# Side chains at a minibinder's interface with alpha-ribazole phosphatase

The target is an alpha-ribazole phosphatase from Calditrichota, or possibly one domain of it.

Target sequence: MTEIYFLRHTTPDIELVYCYGQSDIGLKESFEREARRTRAQLPEDLSPYKVYSSPLQRCYRLAQKLKQPVIRDDRLKEIYFGRWEMLRWEEIENDPLYKEWRADFAHIPAPQGESFRDMADRMEAFYKDLLAGEEEKFIVVSHGGAIRALLARLIEMPLKNMFQLNIDFGGVTLIEAGASNVKIKFLNR

The starting design is a 63-residue minibinder: SENYSEEEIKEAERLVLEYFREHPQEGDLMVILIGIYRKAKDMSERELRLLRKVAIKEFLKRQ

The target's site combines aromatic residues (Trp89, Trp101, Phe105, Phe163), charged ones (Arg8, Arg88, Glu93, Arg102, Arg148) and a loop bearing Leu16 and Val17. All structures and binding outcomes here are computational estimates, and none has been measured. Each mutant is made from, and compared with, the baseline: the best design so far.

## The second and third helices

The binder's Arg38, in its second helix, hydrogen-bonds to the target's Asn161 and Lys160 backbone. Arg38Asp: keep or toss?

Either, as predicted binding is about the same, so the baseline stands. Aspartate finds no steady partner, and binder Ile34 loses target Phe163. The arginine's hydrogen bonds appear dispensable.

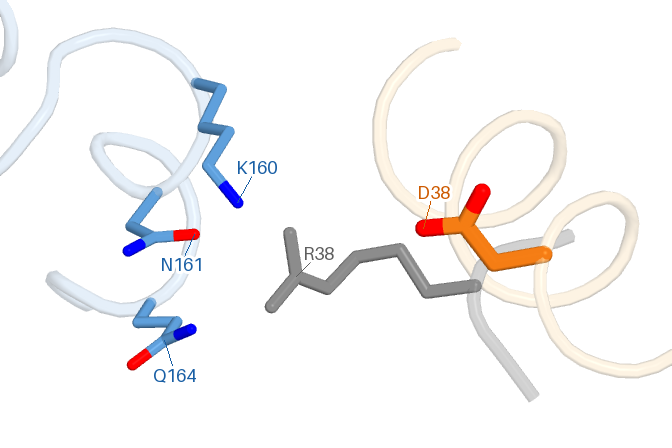
Arg38Asp near target Lys160, Asn161 and Gln164, with the old side chain gray, the new one orange and target residues blue. In every panel, a dashed line is a polar contact in that particular model; the text goes by what most predictions agree on, which may be fewer bonds.

Ile56, in the binder's third helix, grazes target Glu90. Is Ile56Leu a good idea or a bad one?

A bad one: predicted binding drops, and isoleucine stays. Leucine rests against target Val17, a reasonable hydrophobic pairing, so the contacts do not explain the loss.

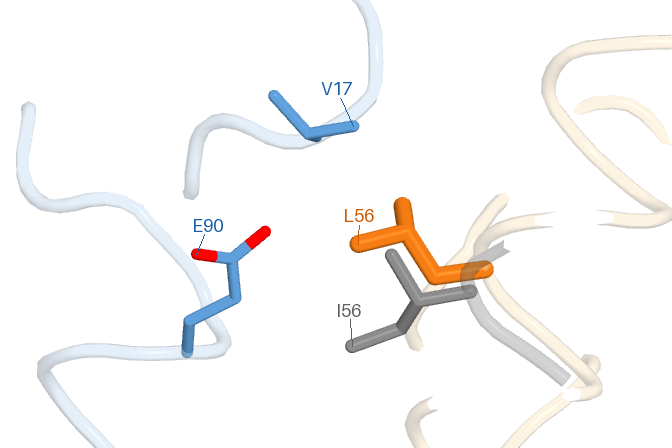
Ile56Leu with target Val17 and Glu90.

Will Arg38Tyr, replacing the binder arginine that bonds to target Lys160 and Asn161, let the binder engage more strongly?

Yes, the prediction is for stronger binding, and this becomes the baseline. Tyrosine only brushes target Arg102, Ala103 and Phe105. A neutral ring may suit this partly aromatic edge, though such light contacts are thin evidence.

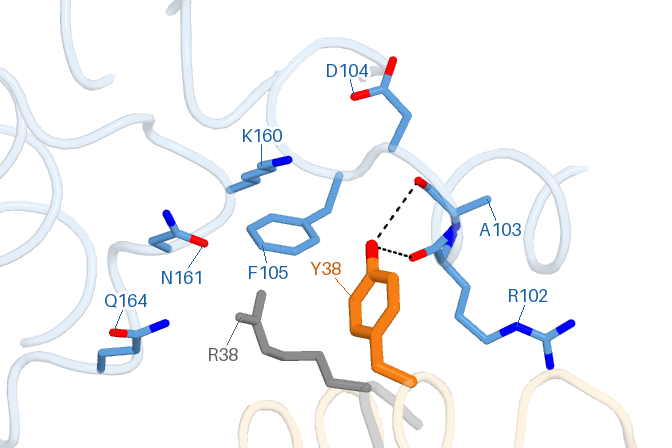
Arg38Tyr with target Arg102, Ala103, Phe105, Lys160 and Asn161.

The binder's Met30, early in the second helix, nestles among target Phe81, Trp89, Trp101, Phe116 and Phe163. Is Met30Pro likely to hurt the interaction?

Yes, predicted binding falls sharply, and methionine stays. Proline reaches only Trp89, presumably leaving much of the aromatic pocket empty.

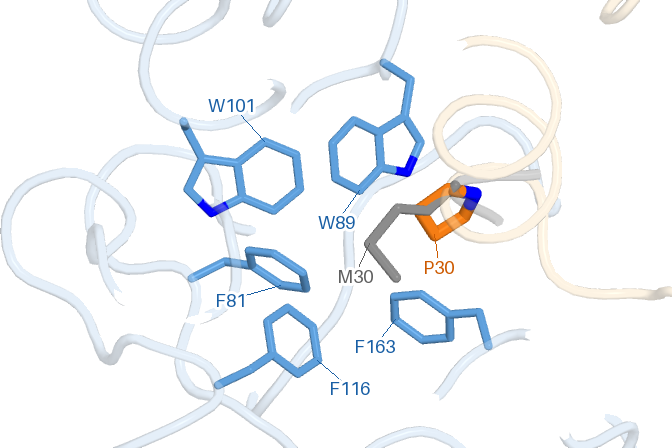
Met30Pro with target Phe81, Trp89, Trp101, Phe116 and Phe163.

The binder's loop residue Gln25 skims target Asn166 and Asp168. In the third helix, Arg52 forms a salt bridge with target Glu93 but lies near the like-charged Arg102, while Leu60 meets target Val17. Could Gln25Asp, Arg52Phe and Leu60Glu together weaken the interaction?

Unlikely; they are predicted to strengthen it, and all three enter the baseline. Phe52 lies against target Glu93, Tyr98 and Arg102. Glu60 retains Val17 and adds a salt bridge to target Arg88, while Asp25 just grazes Asp168. Relieved repulsion and the new charge pair are plausible reasons, but no substitution can be credited alone.

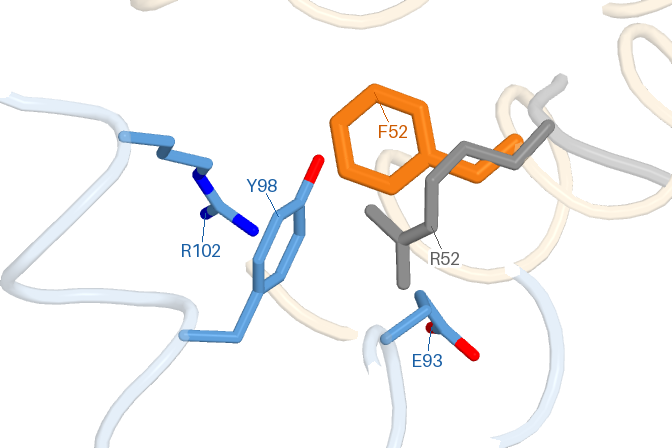
Arg52Phe with target Glu93, Tyr98 and Arg102.

How would Met30Lys, at the binder residue filling the target's aromatic pocket, change the interaction?

It is predicted to weaken it greatly, so the baseline stands. No reliable bound arrangement emerges. Lysine is about as long as methionine, but burying its charge among these rings is probably costly.

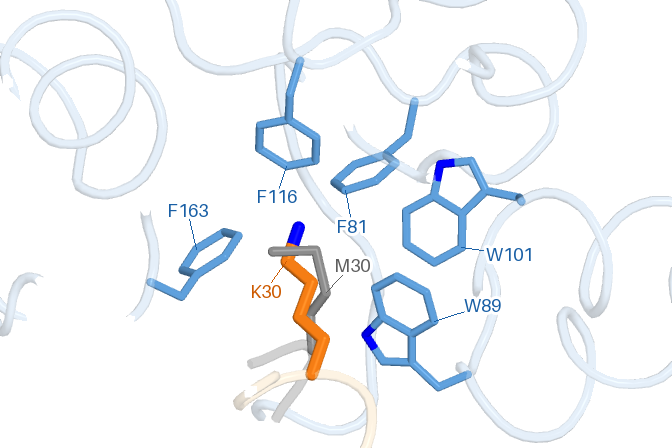
Met30Lys with target Phe81, Trp89, Trp101, Phe116 and Phe163.

## Around the target's Arg102 and Trp89

The binder's Tyr37, in the second helix, lies against target Arg102 and Ala103. Tyr37Leu: keep or toss?

Toss; predicted binding worsens. Leucine holds only Arg102, while binder Ile34 loses target Trp101 and binder Tyr38 loses target Phe105. A flat ring may cover this surface better and steady its neighbours.

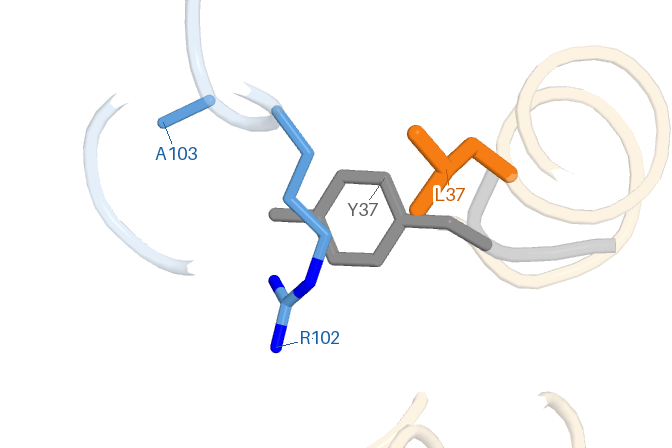
Tyr37Leu with target Arg102 and Ala103.

Glu45, in the binder's third helix, forms a salt bridge with target Arg102. Is Glu45Arg a good idea?

No, predicted binding drops steeply, and glutamate stays. The model cannot place this mutant with confidence. Reversing the charge probably turns attraction to Arg102 into repulsion.

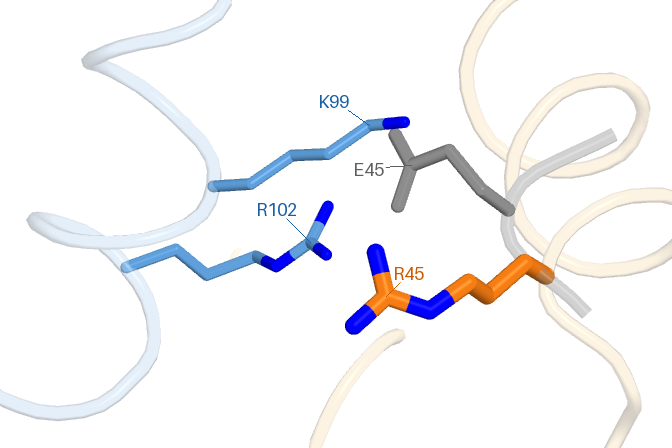
Glu45Arg with target Lys99 and Arg102.

The binder's Asp25 grazes target Asp168, its Leu33 sits against target Trp89, and its Leu48 brushes target Arg102. Will Asp25Ser, Leu33Tyr and Leu48Ile give stronger engagement?

No, it is predicted to be much weaker, and none is kept. Ser25 and Ile48 remain marginal. Tyr33 meets target Trp89 and Glu93, while binder Ile34 loses target Trp101. The larger ring might displace the second helix, but blame cannot be assigned.

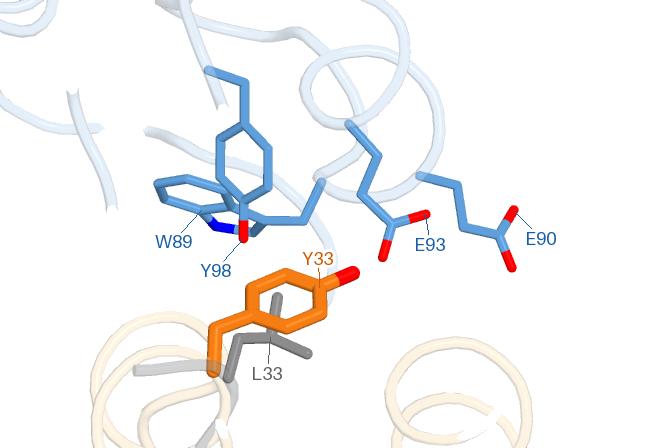
Leu33Tyr with target Trp89, Glu90, Glu93 and Tyr98.

Binder Tyr37 covers target Arg102 and Ala103, binder Glu45 pairs with that arginine, and binder Ile56 leans on target Glu90. Are Tyr37Met, Glu45Ala and Ile56Phe likely to hurt?

Yes, severely by prediction, so the baseline stands. No dependable complex is modelled. Removing two partners of Arg102 at once is a plausible cause, although the bulkier Phe56 could contribute.

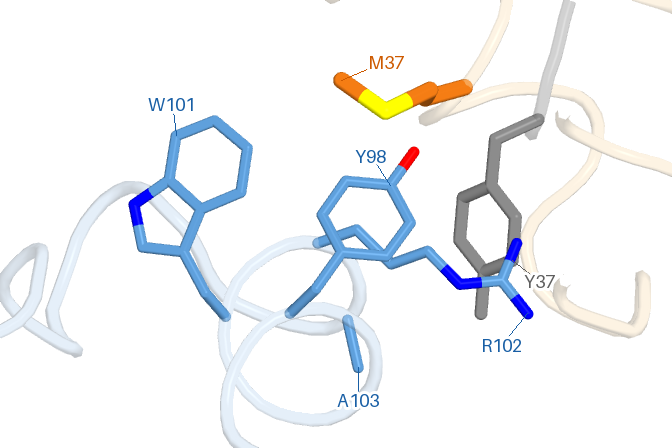
Tyr37Met with target Tyr98, Trp101, Arg102 and Ala103.

## Along the second helix and its flanking loops

The binder's Tyr38 now rests on target Phe105. Could Tyr38Thr weaken the interaction?

Yes, weaker binding is predicted, and tyrosine stays. Threonine, perhaps too short, makes no lasting contact. Elsewhere, binder Asp28 loses its salt bridge to target Arg148, binder Tyr37 trades target Ala103 for a hydrogen bond to Tyr98, and binder Phe52 trades target Arg102 for Trp89 and Glu90.

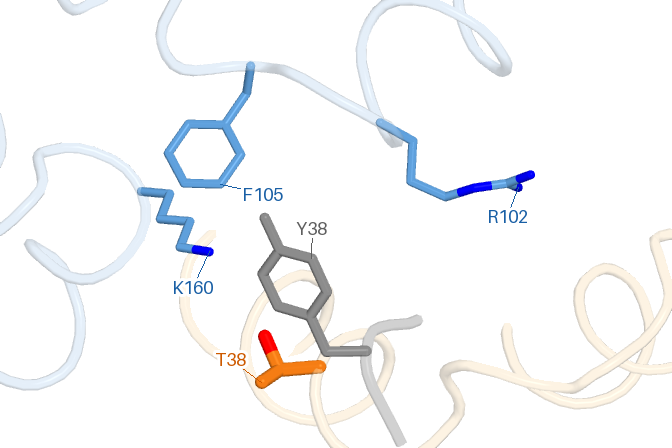
Tyr38Thr with target Arg102, Phe105 and Lys160.

The binder's Met30 still contacts the target's aromatic pocket. How would Met30Pro change the interaction on the present baseline?

This time it is predicted to strengthen it, and proline joins the baseline. Pro30 again touches only target Trp89. Binder Ile34 moves from target Trp101 to Arg102, and binder Tyr38 leaves target Phe105 to hydrogen-bond with the Lys160 backbone.

The two proline mutants differ only by Gln25Asp, Arg52Phe and Leu60Glu. Perhaps that added support makes filling the pocket less necessary, letting proline's rigidity near the helix start pay off. The contacts alone do not explain the reversal.

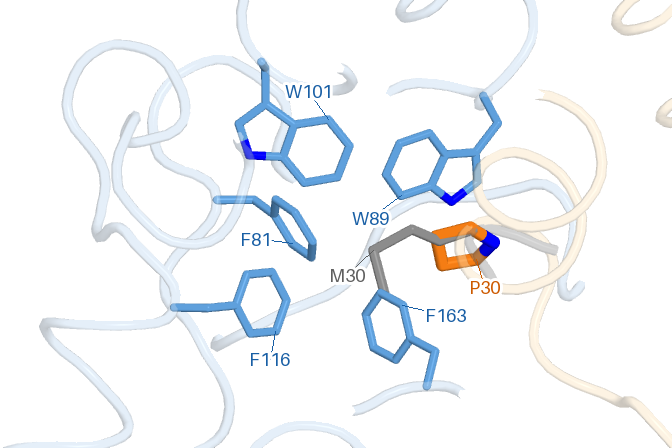
Met30Pro with target Phe81, Trp89, Trp101, Phe116 and Phe163.

Binder Asp25 skims target Asp168, binder Leu33 meets target Trp89, and binder Tyr38 bonds to the target's Lys160 backbone. Asp25Lys, Leu33Ile and Tyr38Trp: keep or toss?

Toss; predicted binding is far worse. Lys25 has no steady partner, Ile33 only grazes target Tyr98, and Trp38 only grazes target Asn161. Binder Ile34 and Phe52 lose target Arg102, and binder Tyr37 loses target Ala103. The fit seems to loosen broadly, with no single culprit isolated.

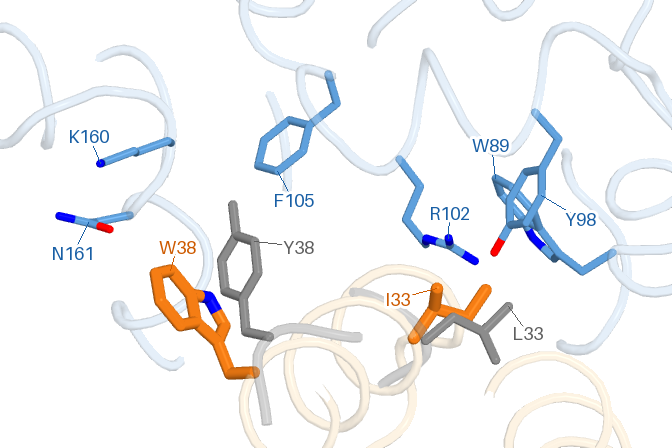
Tyr38Trp and Leu33Ile with target Trp89, Tyr98, Arg102, Phe105, Lys160 and Asn161.

The binder's Tyr37 still covers target Arg102 and Ala103. Is Tyr37Met alone a good idea?

No, predicted affinity falls heavily, and tyrosine stays. Methionine keeps only Arg102, and binder Ile34 loses that arginine. As with leucine, hydrophobicity seems a poor substitute for the ring.

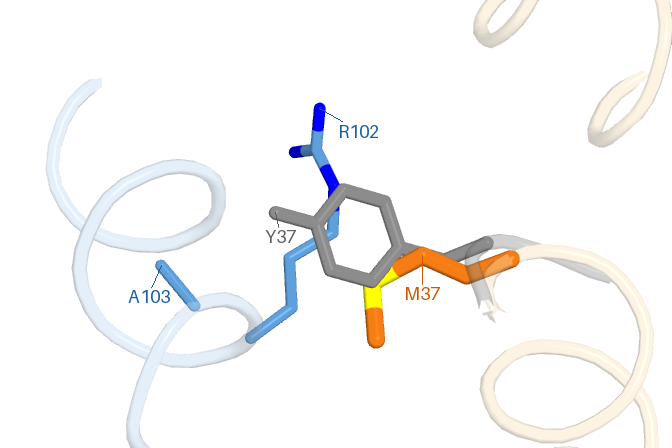
Tyr37Met with target Arg102 and Ala103.

The binder's His23, in a loop, and Ala40, in the second helix, have no steady target partners, while its Tyr38 bonds to the target's Lys160 backbone. Will His23Asn, Tyr38Lys and Ala40Phe give stronger engagement?

No, predicted binding is about as strong, and the baseline stands. Lys38 preserves the backbone hydrogen bond, and the other two stay unengaged, which may explain the similarity.

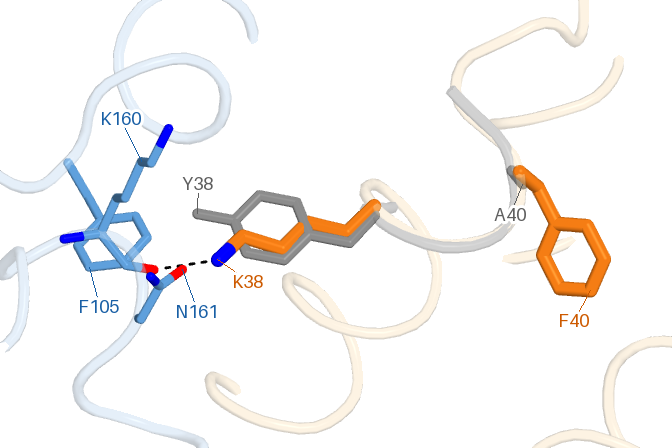
Tyr38Lys and Ala40Phe with target Phe105, Lys160 and Asn161.

Met43, in the loop after the binder's second helix, makes no lasting target contact. Is Met43Tyr likely to hurt?

No, predicted binding holds steady, and the baseline is unchanged. Tyrosine also finds no partner, presumably because this position lies outside the interface.

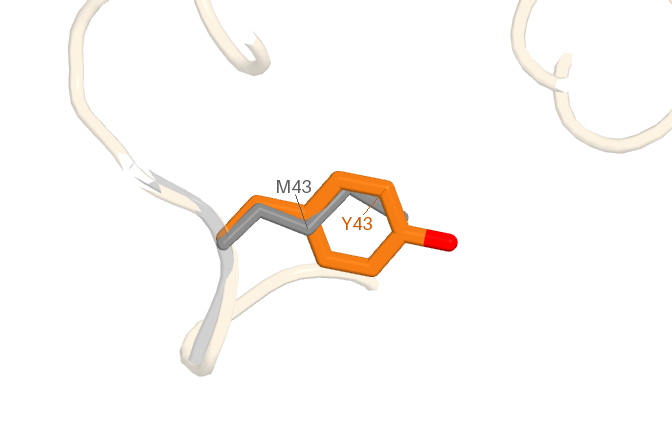
Met43Tyr, with no target residue close enough to be drawn.

Could Tyr38His, replacing the binder side chain that bonds to the target's Lys160 backbone, weaken the interaction?

Unlikely; predicted binding is similar, and tyrosine stays. Histidine has no steady contact, and binder Glu45 loses target Lys99. The backbone bond again appears optional.

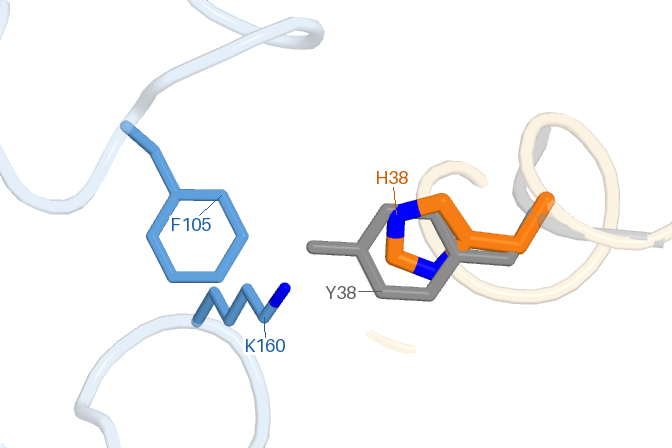
Tyr38His with target Phe105 and Lys160.

In the loop before the binder's second helix, Glu26 brushes target Arg148 and Asn166, and Asp28 forms salt bridges with target Arg8 and Arg148. Binder Leu33 lies on target Trp89. How would Glu26Ala, Asp28Glu and Leu33Glu change the interaction?

They are predicted to weaken it greatly, and none is kept. The binder's placement becomes uncertain. A longer acid might misfit the arginines, and a charge beside Trp89 might be costly, but these effects cannot be separated.

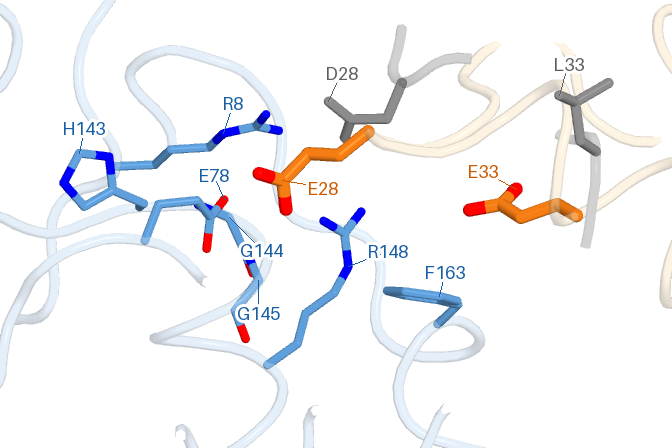
Asp28Glu and Leu33Glu, laid onto the earlier design's pose, with target Arg8, His143, Arg148 and Phe163.

## The whole interface

The best design carries Gln25Asp, Met30Pro, Arg38Tyr, Arg52Phe and Leu60Glu. It is predicted to bind far better than the start, with a confidently modelled interface.

Final sequence: SENYSEEEIKEAERLVLEYFREHPDEGDLPVILIGIYYKAKDMSERELRLLFKVAIKEFEKRQ

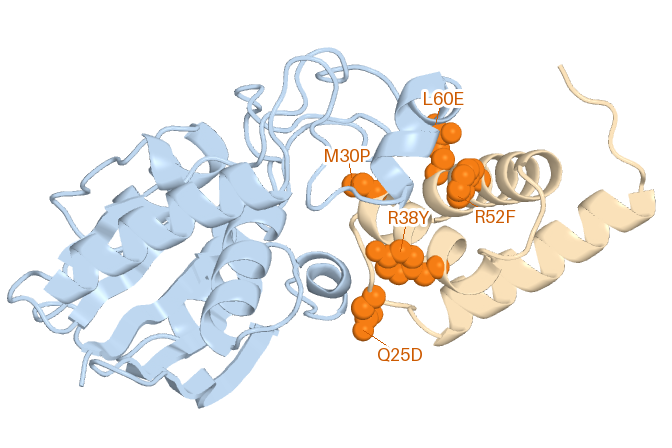
The final complex, with the target pale blue, the binder pale orange and side chains that differ from the start as orange spheres.

The predictions favor a nonpolar second-helix face, with binder Leu29, Pro30 and Leu33 against target Trp89, and binder Val31 and Ile34 against target Phe163. Around target Arg102, they favor tyrosine at binder position 37 and an acid at 45. At 38, tyrosine does well, though histidine matches it in the proline-bearing design.

Other modelled supports, not tested singly, are binder Asp28 with target Arg8 and Arg148, Phe52 with target Glu93 and Arg102, Lys53 with target Glu93, Phe59 with target Leu16 and Val17, and Glu60 with target Arg88.

The predictions argue against lysine at binder position 30, leucine or methionine at 37, threonine at 38, arginine at 45 and leucine at 56. Every mutant replacing Leu33 also fares badly, though always alongside other substitutions. Proline at 30 is favored only with Asp25, Phe52 and Glu60 present; without that set, the predictions prefer methionine in the aromatic pocket.